The target was a PadR family transcriptional regulator from Candidatus Hadarchaeia.

Target sequence: MINGNQKWRANLGREMRRGFLSVLLLWILKKRGEPMYGYEIIQTIAKTTQGQWVPKAGTIYPILRRLESKGFVKSEWSSKSAGPSRRYYRITPEGREAERRILLEWKRHMSGFRDFLHDLLEVD

Starting nanobody, numbered sequentially rather than by an antibody scheme: QVQLVESGGGLVQAGGSLRLSCAASERTSSDYSMGWFRQAPGKEREFVAAIIWERGSTDYADSVKGRFTISRDNNKNTISLQMNSLKPEDTAVYYCAATEGPELGRPASLYDHWGQGTQVTVSS

All structures and changes in binding described here were computational predictions, not laboratory measurements.

The first variant, I52Y with R55F, was predicted to be a poorer binder than the starting nanobody, which remained the parent. Both original CDR2 residues had rested against the target's W77. The variant could not be placed reliably on the target, so its contacts were unknown, although two aromatic rings may have been too bulky beside the tryptophan.

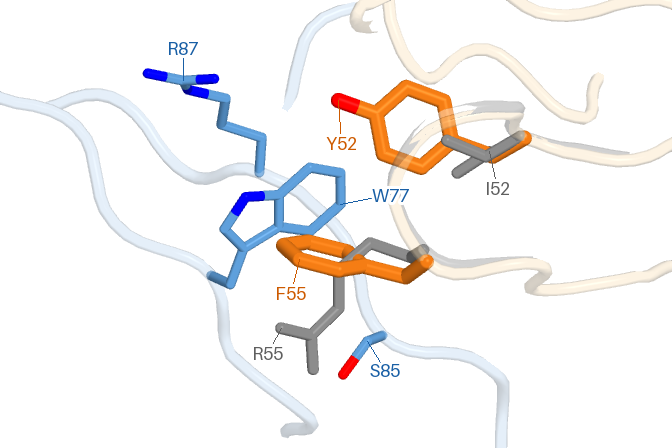
I52Y and R55F, laid onto the parent's pose near target W77, S85 and R87, with old side chains in gray, new ones in orange and target residues in blue. Throughout, dashed lines are the polar contacts of just the one model drawn; the description keeps to bonds found in a majority of the models.

When E54M, R55S and D112N were made together, predicted binding went down. In the parent, E54 formed a salt bridge with target R87, R55 lay against target W77, and D112 hydrogen-bonded to the backbone of target G58. No dependable pose emerged, and the loss could not be assigned to any one of the three charges removed.

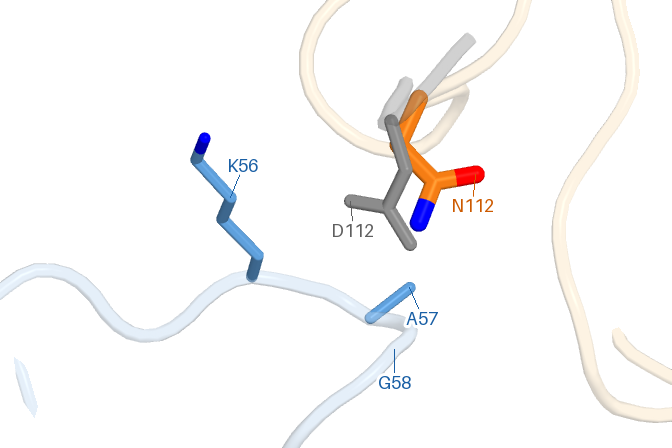
D112N beside target K56, A57 and G58.

For E54Y, S57A and P102G, the modelled result was poorer binding, again with an uncertain pose. Binder S57 had only grazed target S85, whereas P102 in CDR3 had nestled against target Y61, W77 and R87. Glycine probably gave up that packing and loosened the loop, while tyrosine at 54 could not supply the charge that had paired with R87.

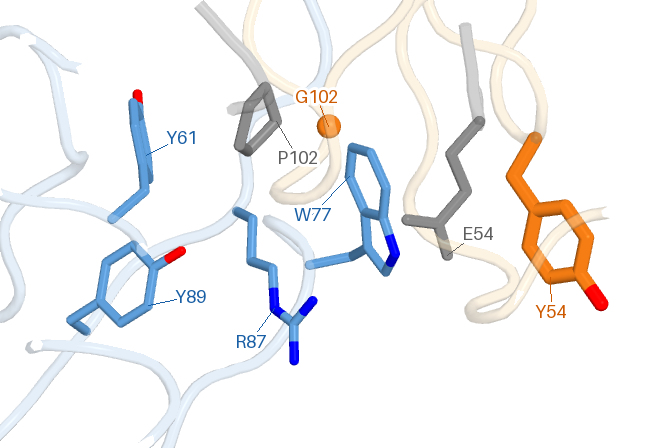
P102G and E54Y with target Y61, W77, R87 and Y89.

With R106L and L110Q, predicted binding improved. R106 had made no lasting contact, but leucine in its place lay against target Y39. Q110 preserved its predecessor's contact with Y39, reached target K56 and hydrogen-bonded to the backbone of target P55 and A57. Binder E103 also gained a hydrogen bond to the backbone of target G38. Either edit could have helped, since leucine suits an aromatic face and a glutamine amide can satisfy exposed backbone groups. Both were carried forward.

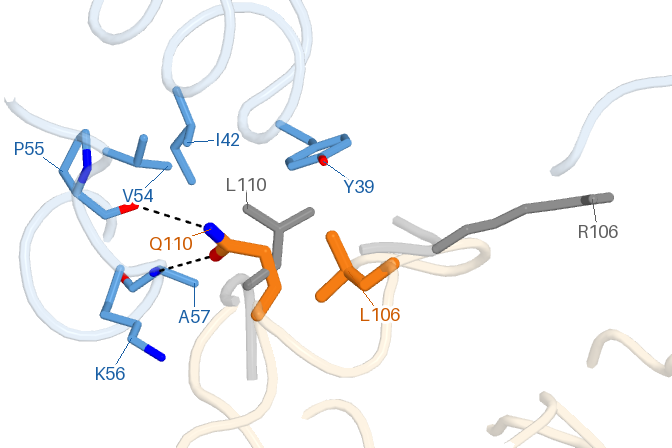
L110Q and R106L with target Y39, I42, V54, P55, K56 and A57.

The variant carrying P102Q and L106D behaved as a severely compromised binder in the prediction, and its placement was unresolved. Glutamine may have been too long and polar for the proline's site against target Y61, W77 and R87. Aspartate, being short and charged, was likewise an unlikely substitute for leucine on target Y39.

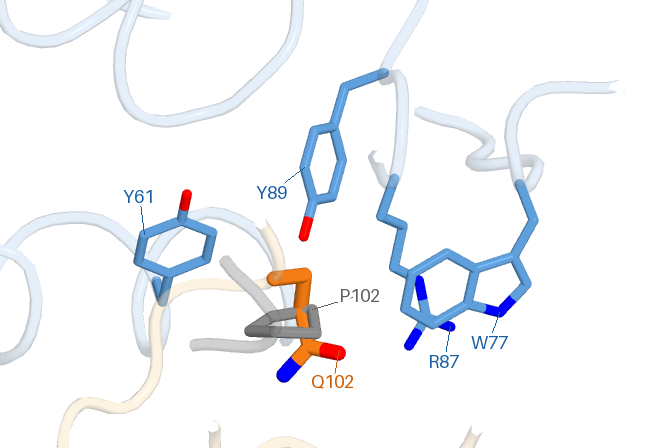
P102Q among target Y61, W77, R87 and Y89.

When D31P and L104I were introduced, computed binding stayed about level, and the parent was retained. Binder residue 31, initially salt-bridged to target R65 and R87, by now only brushed R65, as did the proline. Isoleucine at 104 exchanged leucine's packing against target P84 for glancing contacts with P84 and R86. Gains elsewhere may have compensated, as binder I52 met target S85 and the backbone of binder E100 hydrogen-bonded to target R65.

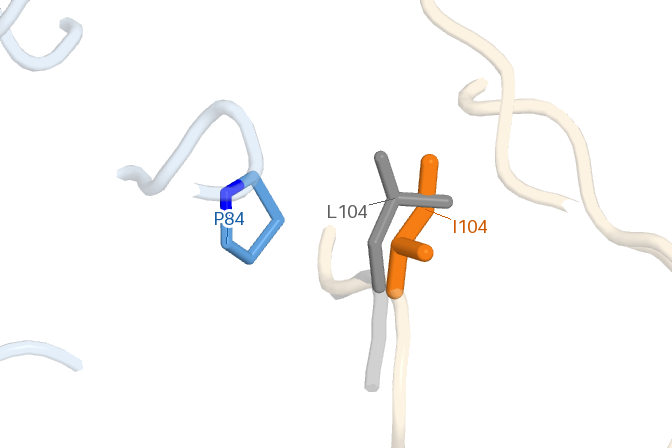
L104I next to target P84.

The net prediction for D31T with L104T was improved binding, and this variant became the parent. T31 had no persistent partner. T104 gave up the leucine's contact with target P84 but made two hydrogen bonds to the backbone of target S85, one through its own backbone. A small hydroxyl-bearing residue thus appeared to suit this target loop, although the edit was not tested alone. Binder I52 also gained contact with S85, and binder E103 traded packing against target Y61 for R86.

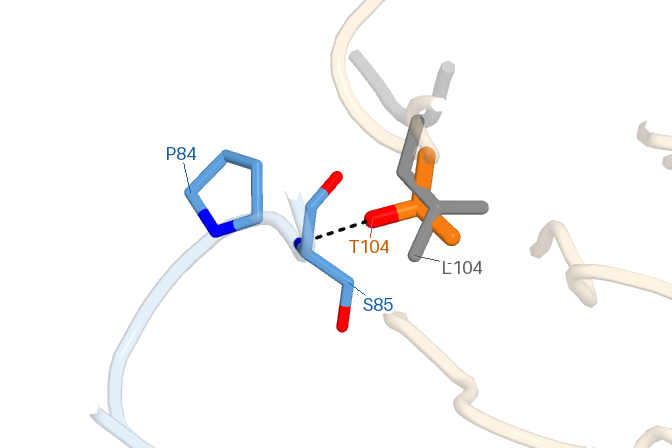
L104T alongside target P84 and S85.

With T104L and G105L, modelled binding weakened. The restored leucine lost both hydrogen bonds to target S85 and merely skimmed P84, while L105 lacked even the glycine's faint contact with P84. Binder E103 also ceased to pack against target R86. This supported a role for threonine at 104, though replacing the flexible glycine may have had its own cost.

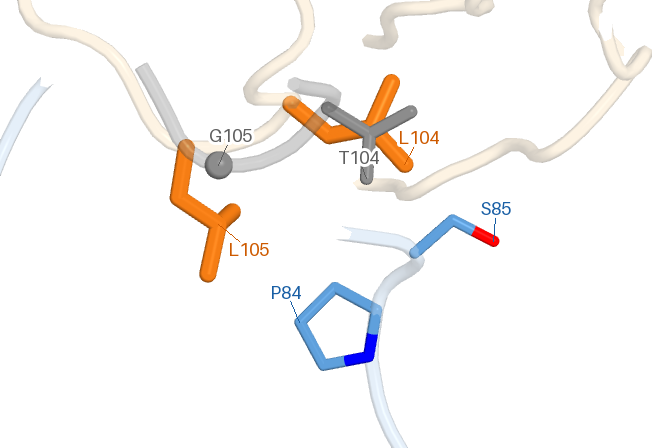
T104L and G105L near target P84 and S85.

The variant combining T28I, D59T and P102A was predicted to be an improved binder, and all three edits were kept. Residue 28 made no stable contact before or after, while T59 settled against target P84, which the aspartate had only grazed. A102 retained the proline's contacts with target Y61, W77 and R87 and added a backbone-to-backbone hydrogen bond with R87. Unlike proline, alanine has a backbone NH and no constraining ring, which plausibly allowed this pairing. Elsewhere, binder T31 met target R65, and binder E103 gained packing against target Y39 and Y61 but lost its bond to G38.

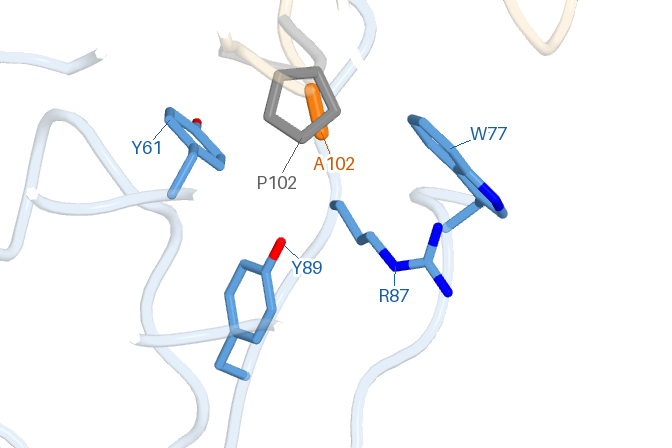
P102A with target Y61, W77, R87 and Y89.

Making G105F and S109E left predicted binding essentially where it was, and neither edit was adopted. Phenylalanine engaged target P84 more fully than glycine had, but binder L106 lost contact with target A57. Residue 109 hydrogen-bonded to target K56 through its backbone in both designs, which may explain why a different side chain was tolerated.

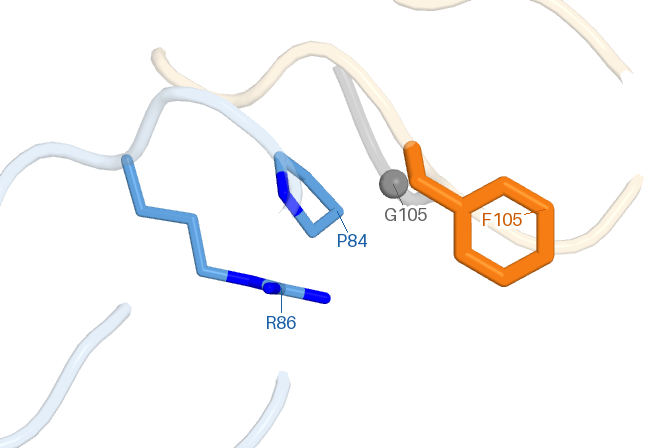
G105F beside target P84 and R86.

For S57D with L106R, the computed outcome was much poorer binding. Binder D57 turned a marginal contact with target S85 into packing and a hydrogen bond, whereas R106 still reached target Y39 but no longer target A57. Binder E100 shifted from target P62 to Y61, binder E103 met target Y37, and binder A102 lost its packing against target Y61 and R87. A long, charged residue at 106 may therefore have unsettled CDR3, although a cost from D57 could not be excluded.

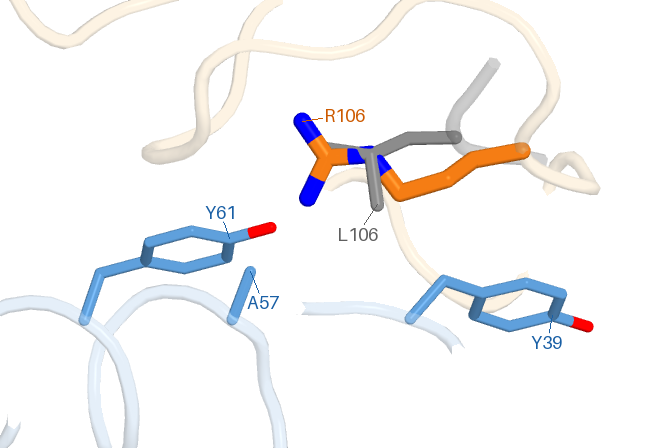
L106R near target Y39, A57 and Y61.

With E100H and A102Y, predicted binding weakened sharply. Histidine kept the glutamate's contacts with target G58 and P62 but lost its salt bridge to R65. Tyrosine still touched target Y61, W77 and R87, yet lacked alanine's backbone bond to R87. Although binder R55 gained a hydrogen bond to target S85, binder T104 lost its backbone pairing there, and binder E103 lost packing against target Y61 and R86. The large ring may have wedged the loop out of position.

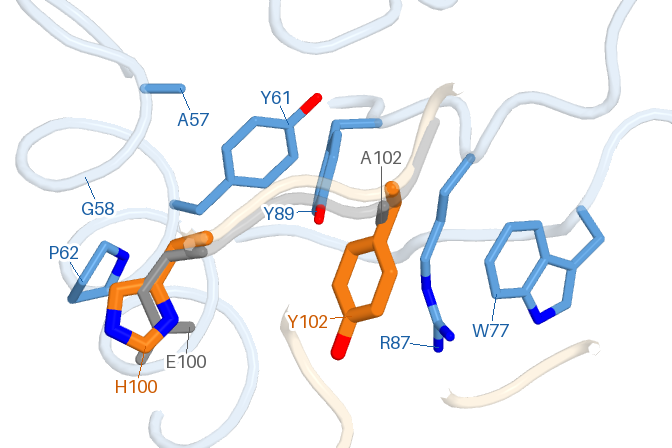
A102Y and E100H with target A57, G58, Y61, P62, W77, R87 and Y89.

The variant bearing T99N, T104I and D112E was modelled as a far weaker binder, with no trustworthy pose. In the parent, T99 lightly touched target A57 and G58, T104 bonded to target S85, and D112 formed a salt bridge with target K56. Isoleucine removed the hydroxyl at 104, and the longer glutamate may have misplaced the charge at 112, but the effects could not be separated.

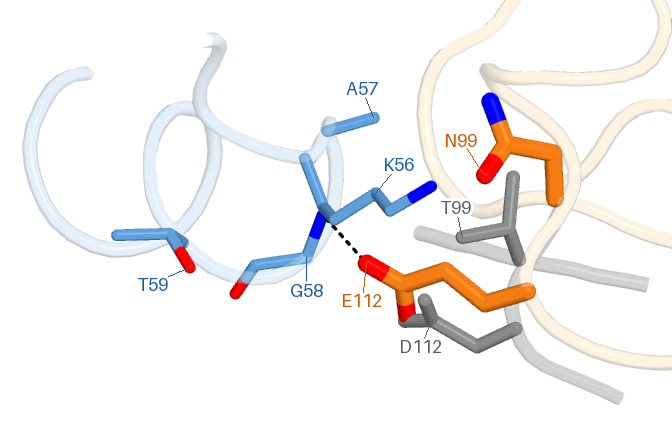
D112E and T99N beside target K56, A57, G58 and T59.

When I52H and E54F were made, expected binding fell steeply. Histidine kept the isoleucine's contact with target W77 but not S85, and phenylalanine forfeited the salt bridge to target R87 without finding another partner. In CDR3, A102 lost its backbone bond to R87, E103 its packing against target Y61, and L106 its contact with target A57. These losses apparently outweighed new contacts from E103 to target Y37 and G38, suggesting that CDR2 helped to position CDR3.

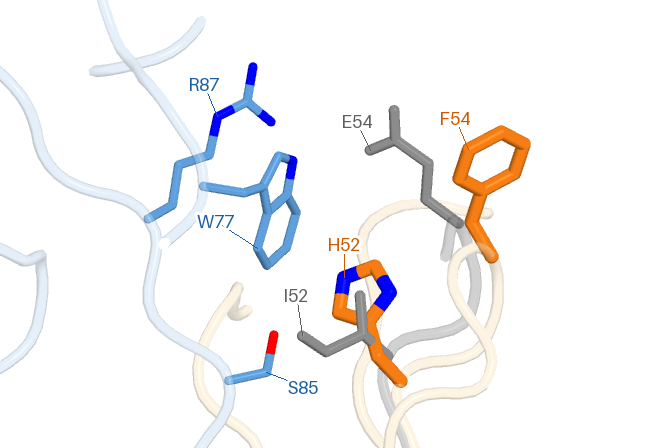
I52H and E54F near target W77, S85 and R87.

The predicted result of S33V with I52L was improved binding, and both edits were retained. Residue 33 had no consistent target contact in either form, and leucine at 52 kept target W77 while losing S85. Binder E103 regained its bond to the backbone of target G38, but the binder's E54, A102 and L106 lost, respectively, the salt bridge to target R87 and the packing against target W77 and A57. The contacts did not readily explain the gain.

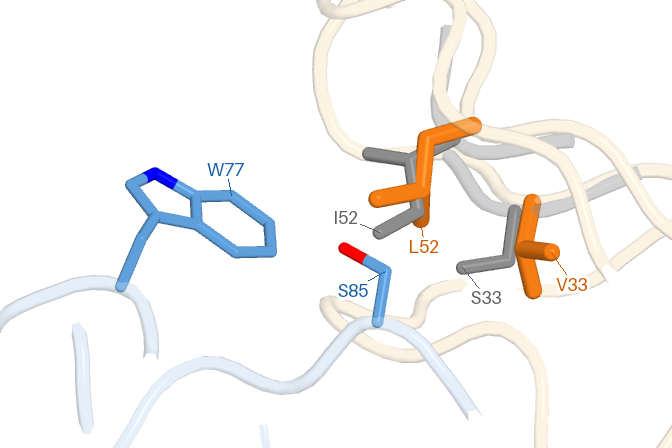
I52L and S33V with target W77 and S85.

This last variant was the best overall, with a confidently modelled interface and far better predicted binding than the starting nanobody. It carried T28I, D31T, S33V, I52L, D59T, P102A, L104T, R106L and L110Q.

Final sequence: QVQLVESGGGLVQAGGSLRLSCAASERISSTYVMGWFRQAPGKEREFVAAILWERGSTTYADSVKGRFTISRDNNKNTISLQMNSLKPEDTAVYYCAATEGAETGLPASQYDHWGQGTQVTVSS

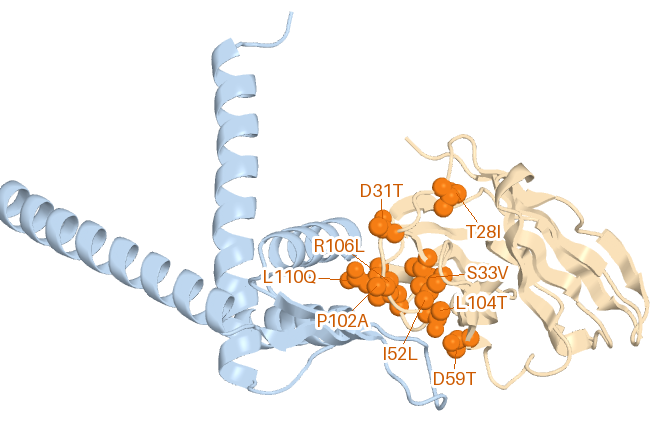
The final complex, with the target in pale blue, the binder in pale orange and side chains that differ from the start as orange spheres.

Taken together, the predictions favored an interface carried by CDR3, combining hydrogen bonds to the target's backbone with compact packing against its aromatic residues. Because edits always came in groups, each positional preference remained an inference. The favored binder had glutamate at 100 to pair with target R65, a small alanine at 102 to fit against target Y61 and bond with R87, and threonine at 104 to engage the backbone of target S85. Leucine at 106 and the unedited P107 covered target Y39, while glutamine at 110 reached the backbone of target P55 and A57. Binder E103, also never edited, linked target G38, Y39, Y61 and R86. Outside CDR3, an aliphatic residue at 52 and arginine at 55 lay against target W77, and threonines at 31 and 59 met target R65 and P84.

The predictions disfavored variants with aromatic residues at 52, 54 or 55, with glycine, glutamine or tyrosine at 102, with a charge at 106, or with a hydrophobic replacement for T104. Every variant that replaced E54, E100 or D112 also fared worse, although the salt bridge from E54 appeared dispensable. Added contacts alone did not ensure better predicted binding, particularly when CDR3 lost its close fit along target Y61 and S85 to R87.